The surface this nanobody covered was a largely helical stretch near the N-terminus of limonene-1,2-epoxide hydrolase from Mycobacterium. It offered a tryptophan, a small nonpolar patch, and a scattering of charged and polar side chains.

Here is the target: MLEEERLTRQMIALWESGVDGIIEAFQWYCAPDVKWINTGIPSVEGLDNCVEFLRVQARAWKFHSTRVDIRSLLAAPGLVMIERVDRVFDADGTEIFGAPVVGVLEWADGKITQWRDYFDPGPLLSIGQLE

And here is the starting nanobody: QVQLVESGGALVQPGGSLRLSCAASGFTISVLIMRWYRQAPGKEREWVAGILNDGDRTSYEDSVKGRFTISRDDARNTVYLQMNSLKPEDTAVYYCAAVFLVDERTARLAYYWGQGTQVTVSS

Structure prediction before any mutation:
Amino acid sequence: MLEEERLTRQMIALWESGVDGIIEAFQWYCAPDVKWINTGIPSVEGLDNCVEFLRVQARAWKFHSTRVDIRSLLAAPGLVMIERVDRVFDADGTEIFGAPVVGVLEWADGKITQWRDYFDPGPLLSIGQLE
Amino acid sequence: QVQLVESGGALVQPGGSLRLSCAASGFTISVLIMRWYRQAPGKEREWVAGILNDGDRTSYEDSVKGRFTISRDDARNTVYLQMNSLKPEDTAVYYCAAVFLVDERTARLAYYWGQGTQVTVSS
């Protein structure tokens, strides 16, 4: 197993620990100048901005935790591609939303430098969570 | 065979300090994260601090930042929580948790819990 794959699996697993776990994952595995790209919204640049974005989204959605069901993962030096379903839960354990996502993670020196998530934004736009 | 034994809980006055210890034994798999949690009477258990198995990366709940420090001693298989500037609000049973990946291929966590140690901050 390549180092990038191992780090990606560890980082994704932290999402199950709740919002604080997702923030830990970004703080521990992302470069300070990371670029985070999500379909249908402007990119978020810089680790501090990513953390702030996550805190804002957690309050807006009232989400508590995420479960990631990995479908496929391919790794090469400096690059991981991951097909997954991101499932989001509230504090009562009720699933709020689940979306298939294909992500491309660029790794350098043990840190994510760019994270590009591709998904259908239509369901999120219909419930008013993407603008 | 897996054991986590917390110690160091005590009654202390506001402004005081305590150091909690969590001795780990019997693990046959690589532990990814060691964490401290706490549970006050009538409340749900909450995360306090974590330390990644690289020994350098730490994280803290906002209300304890700057007052609490998590650390580890690999030679003793022990994780510590140094608690300074203690407040009555810090009164809780403190639990140590070992957090690991279920296997190399999974993005799933599993937990082992200690029995807890009581910290009471009172005049």

Residues are numbered sequentially along each chain, without an antibody numbering scheme. Every verdict on binding came from assessing predicted structures, so neither structures nor outcomes were measured. At each step, a script edited the running best.

## Step 1: CDR2

We began with G50L and R57W, and predicted affinity was far lower. The binder's Gly50 had grazed target Trp28, while its Arg57 lay against that tryptophan and hydrogen-bonded to its backbone. The variant had no reliable placement on the target. Added bulk may have crowded this spot, but either edit could have been responsible.

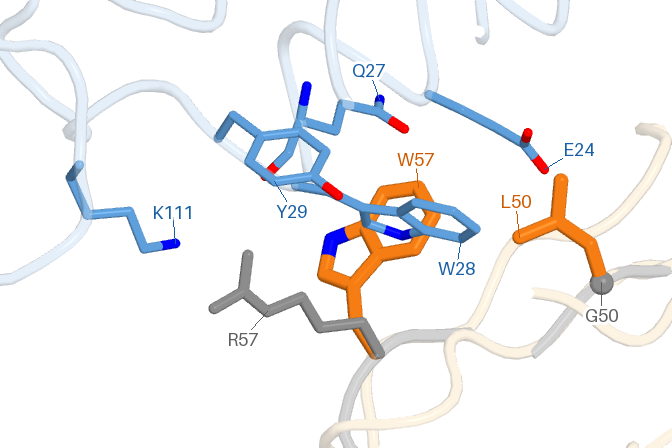
G50L and R57W overlaid on the earlier pose near target Glu24 and Trp28, with old side chains gray, new ones orange and target residues blue. Only one of the repeated predictions is pictured each time, with dashes for its possible hydrogen bonds; some don't hold up in repeat predictions, and the text doesn't count them.

## Step 2: CDR3

L109I left predicted binding essentially unchanged. Like leucine, isoleucine rested on target Ala13 and made a backbone hydrogen bond to target Glu16. It added packing against Glu16, while binder Ser59 lost its packing against target Glu24. Either isomer seemed to fit, and the starting design stayed.

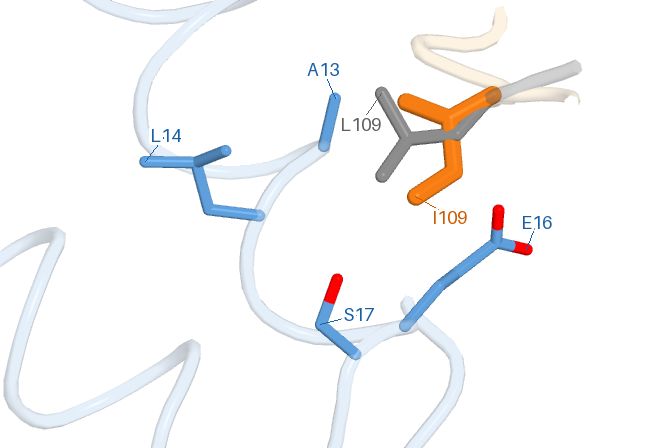
L109I beside target Ala13 and Glu16.

## Step 3: Two prolines

Together, R57P and A107P were predicted to be harmless, though no better. Binder Pro57 still met target Trp28 but lacked arginine's hydrogen bond. Binder Pro107 kept alanine's contacts with target Ile12 and Ala13 and also reached target Val68 and Ile70. A gain may have offset a loss; neither edit was kept.

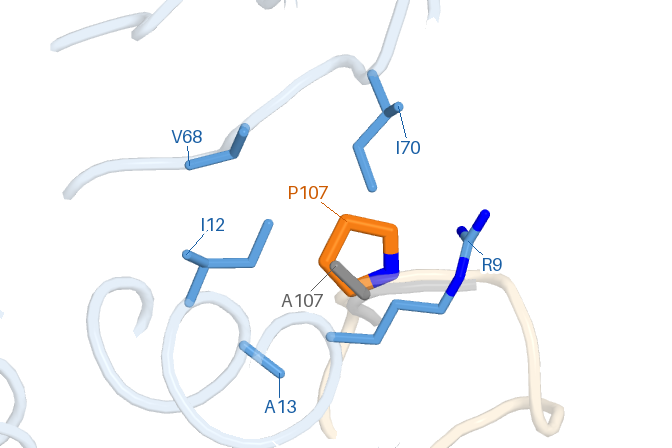
A107P among target Ile12, Ala13, Val68 and Ile70.

## Step 4: CDR1

With R35N, computed binding went down sharply. The binder's Arg35 had formed a salt bridge with target Glu24 and a hydrogen bond with target Ser17. Asparagine is shorter and neutral, so it probably could not replace those links, and no convincing complex emerged.

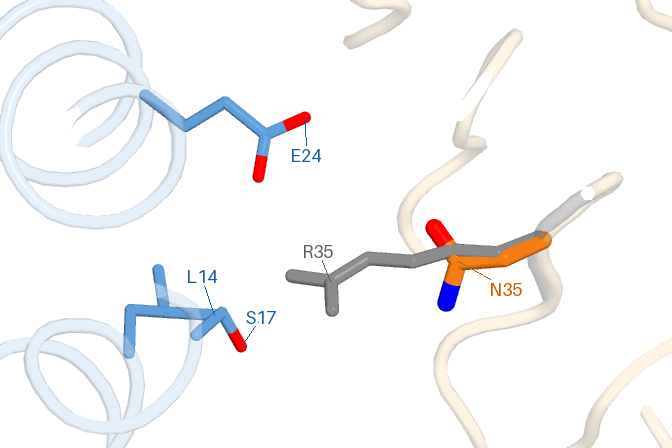
R35N overlaid on the earlier pose near target Ser17 and Glu24.

## Step 5: Two tyrosines

The variant carrying R57Y and L109Y underperformed badly in silico. Binder Arg57 had engaged target Trp28, and binder Leu109 had sat on target Ala13. Rigid rings may have fitted poorly at either site, but the pose was too uncertain to show new contacts.

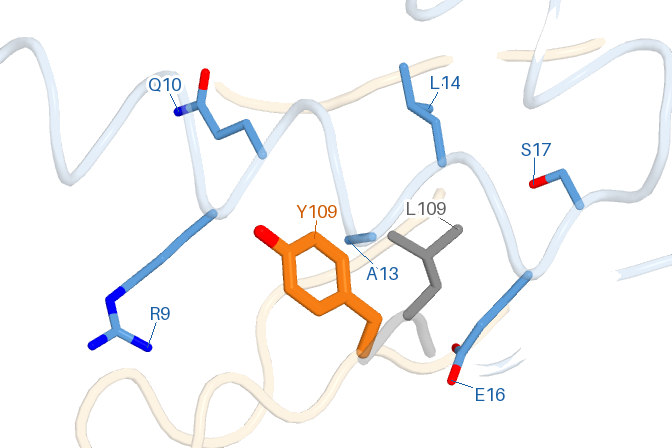
L109Y overlaid on the earlier pose near target Ala13, Glu16 and Ser17.

## Step 6: CDR2 and CDR3

Pairing R57P with T106A reduced predicted binding. Proline again touched target Trp28 without the hydrogen bond. Binder Thr106 had only brushed target Arg9, and alanine made no consistent contact. A new salt bridge from binder Asp54 to target Arg6 did not rescue the design. Compared with step 3, this suggested that A107P was a better companion for R57P than T106A was.

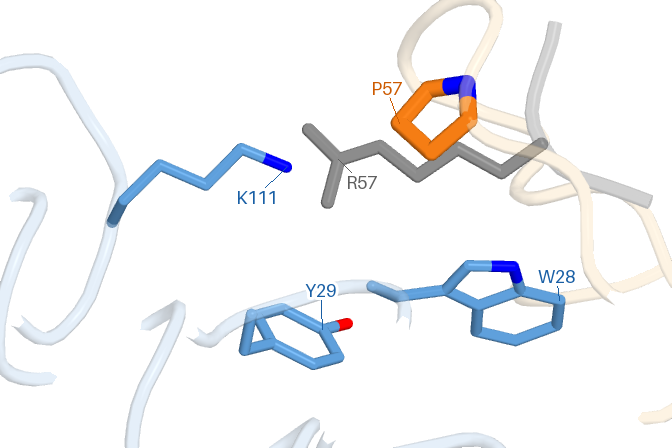
R57P beside target Trp28, Tyr29 and Lys111.

## Step 7: Neighbours in CDR3

Next came E104I and R105Y, and predicted affinity was higher. Binder Glu104 had packed only against target Met1, whereas isoleucine also reached target Arg6 and Arg9. Binder Tyr105 kept the backbone hydrogen bond to Arg9 and added contact with Met1. Elsewhere, binder Ser59 switched its hydrogen bond from target Glu24 to Gln27.

Why might nonpolar groups suit arginines? Behind its charged tip, arginine has a hydrocarbon stem, which plausibly offered a packing surface. The credit belonged to the pair, and both edits entered the running best.

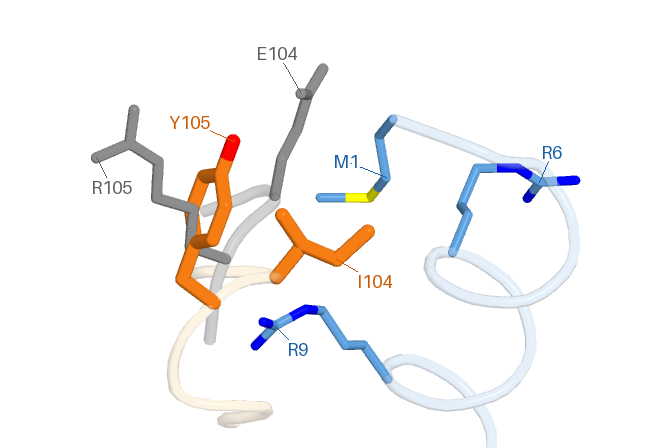
E104I and R105Y beside target Met1, Arg6 and Arg9.

## Step 8: CDR1 and CDR2

L32F with R57Q was predicted to be very harmful. Binder Leu32 had made only glancing contact with target Gln10, while binder Arg57 had held target Trp28. The larger phenylalanine or the shorter glutamine might have upset the fit; without a dependable pose, the cause stayed open.

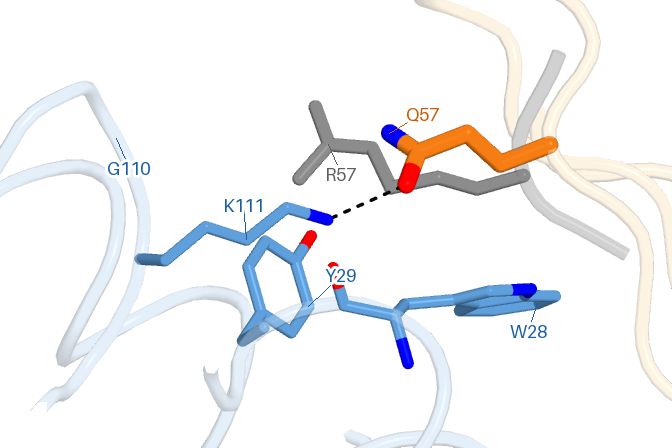
R57Q near target Trp28, Tyr29, Gly110 and Lys111.

## Step 9: CDR2 and CDR3

Computed binding fell steeply with G50L and Y111T. Binder Gly50 had sat just within reach of target Glu24 and Trp28, and binder Tyr111 had hydrogen-bonded to target Ser17. The variant could not be placed with confidence. Leucine may have been too large, threonine too short, or both.

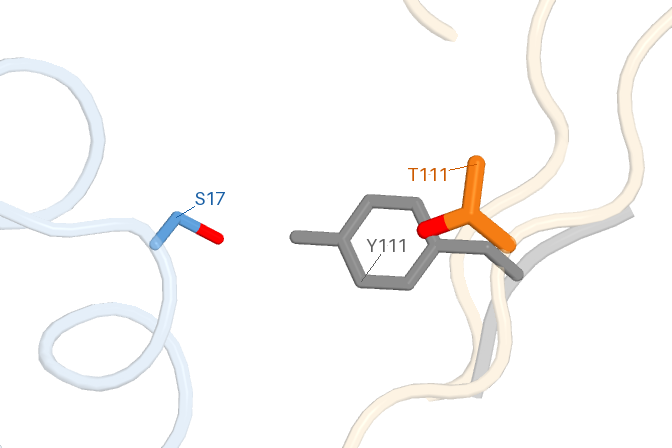
Y111T overlaid on the earlier pose near target Ser17.

## Step 10: Neighbours in CDR3

F100D and L101I improved predicted binding. Binder Leu101 had skimmed target Gln10 and Ala13, and isoleucine now packed against both, perhaps because it branches closer to the backbone. Binder Leu109 also gained packing against target Glu16. Neither residue at binder position 100 contacted the target steadily, although an indirect effect on the loop remained possible. Both edits were carried forward.

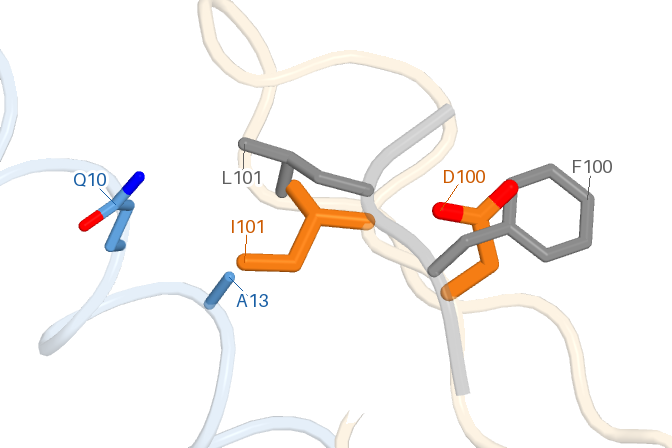
F100D and L101I with target Gln10 and Ala13.

## Step 11: CDR2

On its own, L52N outperformed the running best in silico and was kept. Both leucine and asparagine lay against target Trp28, so that contact did not explain the gain. Around it, binder Arg57 picked up target Tyr29 and a hydrogen bond to the backbone of target Gly110, and binder Trp47 reached target Ile23. Some contacts disappeared, including hydrogen bonds from binder Thr58 and Ser59 to target Trp28 and Gln27, respectively. The smaller, polar side chain may have let CDR2 settle differently.

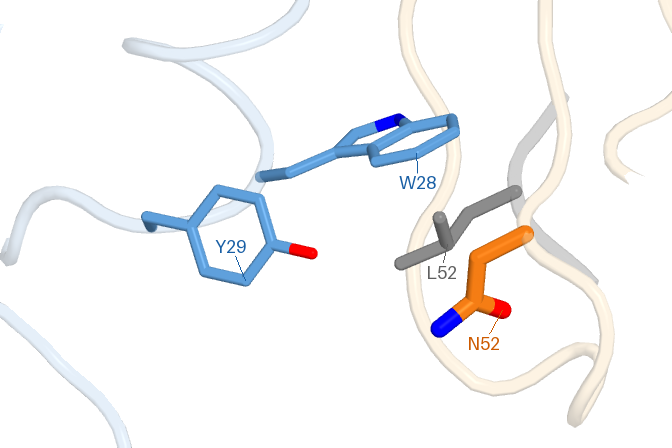
L52N beside target Trp28 and Tyr29.

## Step 12: CDR1

R35N was tried in this newer background, and predicted affinity was again far lower. Binder Arg35 had still linked target Ser17 and Glu24, and with asparagine no clear binding mode remained. The gains elsewhere apparently could not stand in for that anchor.

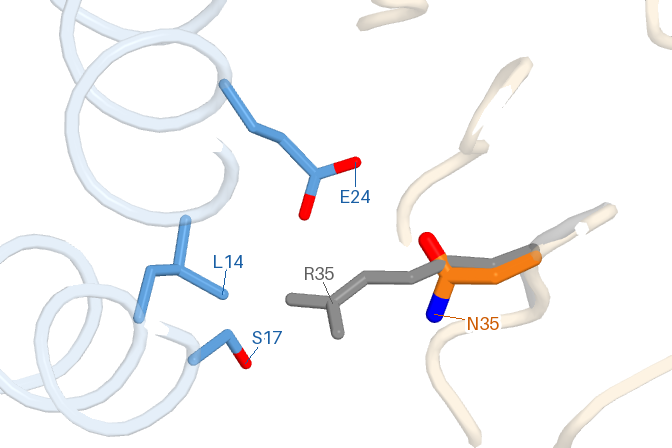
R35N superimposed on the earlier pose by target Leu14, Ser17 and Glu24.

## Step 13: Two reversions

N52L and I104E restored two starting residues, and computed binding went down. Binder Leu52 still met target Trp28, but binder Arg57 lost target Tyr29 and Gly110, mirroring step 11. Binder position 104 traded target Arg9 for Met1. Since undoing L52N could itself explain a decline, this did not establish the separate worth of Ile104.

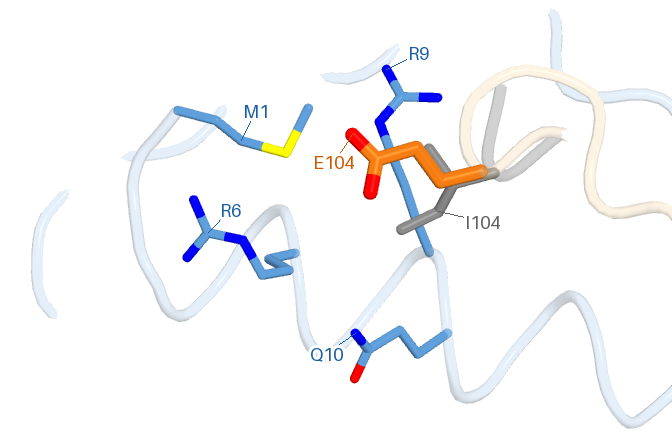
I104E near target Met1, Arg6 and Arg9.

## Step 14: CDR2

G50E greatly reduced predicted binding. Where the binder's glycine had lightly touched target Glu24 and Trp28, glutamate gave no trustworthy pose. Repulsion from Glu24 was plausible, but both variants with neutral leucine here had also fared badly, so lack of room was the simpler shared explanation.

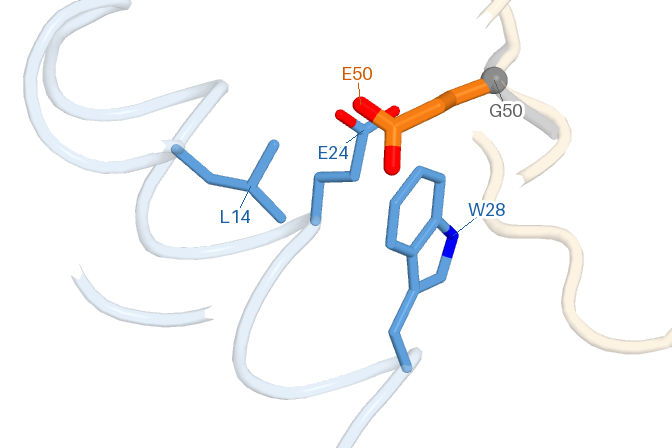
G50E overlaid on the earlier pose near target Leu14, Glu24 and Trp28.

## Step 15: CDR2 and CDR3

Combining R57Y with A107I was predicted to be severely harmful. By now binder Arg57 had contacts with target Trp28, Tyr29 and Gly110, while binder Ala107 nestled against target Ile12 and Ala13. The new arrangement was unresolved. Tyrosine at 57 had appeared in two steep declines, but never alone, so crowding by isoleucine could not be excluded.

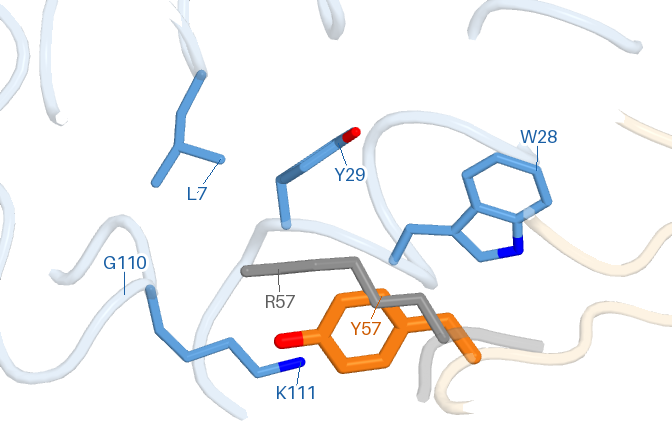
R57Y overlaid on the earlier pose near target Trp28, Tyr29 and Gly110.

## Step 16: CDR2

R57G underperformed in silico. Glycine kept only a faint contact with target Trp28, losing arginine's packing and its hydrogen bonds to the backbones of target Trp28 and Gly110. New hydrogen bonds elsewhere, including one from the backbone of binder Tyr60 to target Arg55, did not compensate. Arginine's contacts seemed to outweigh any repulsion from nearby target Lys111, and it stayed.

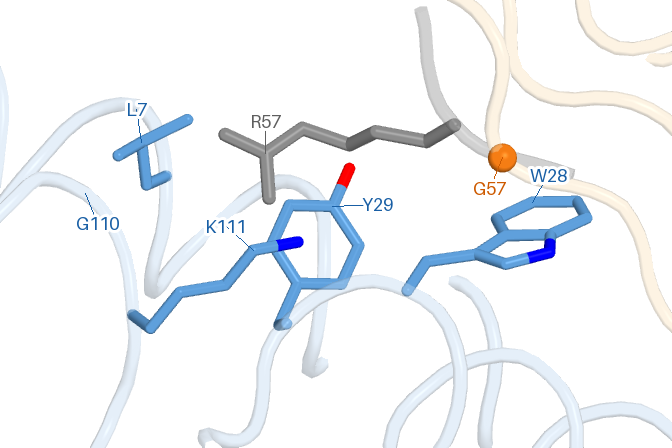
R57G beside target Trp28, Tyr29, Gly110 and Lys111.

## The overall best

The best design came from step 11 and carried L52N, F100D, L101I, E104I and R105Y. Its modelled interface was confident, and its predicted affinity was far higher than at the start.

Here is its sequence: QVQLVESGGALVQPGGSLRLSCAASGFTISVLIMRWYRQAPGKEREWVAGINNDGDRTSYEDSVKGRFTISRDDARNTVYLQMNSLKPEDTAVYYCAAVDIVDIYTARLAYYWGQGTQVTVSS

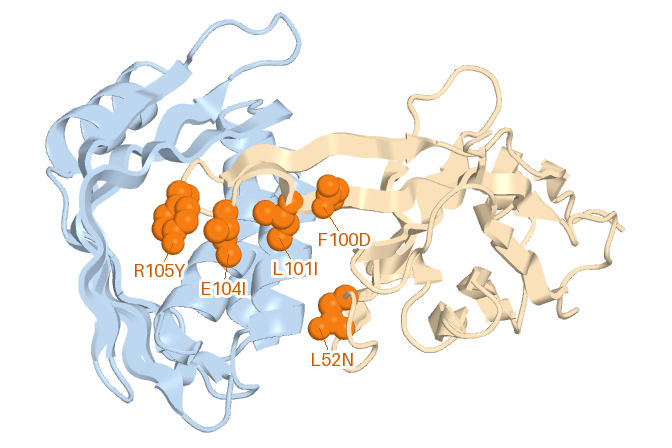
The whole final complex, with the target pale blue, the binder pale orange and the side chains changed from the start as orange spheres.

So what did this target want from a binder? The predictions favored arginine at binder position 35, spanning target Ser17 and Glu24. Around target Trp28, they favored a binder with glycine at 50, asparagine over leucine at 52, and arginine at 57 to pack and reach the target backbone. Single edits supported each of those choices.

In CDR3, the evidence came mostly from pairs. The predictions favored binder Ile101, accompanied by Asp100, against target Gln10 and Ala13, and the packing of binder Ile104 and Tyr105 around target Met1 and Arg9. Leucine or isoleucine served at binder position 109, and the best design retained its small Ala107 and hydrogen-bonding Tyr111.

What the predictions discouraged most clearly was a short, neutral replacement for the binder's Arg35, a sizeable side chain at 50, and stripping the side chain from 57. Aromatic rings at 57 also looked risky, though they were only ever tried alongside another edit.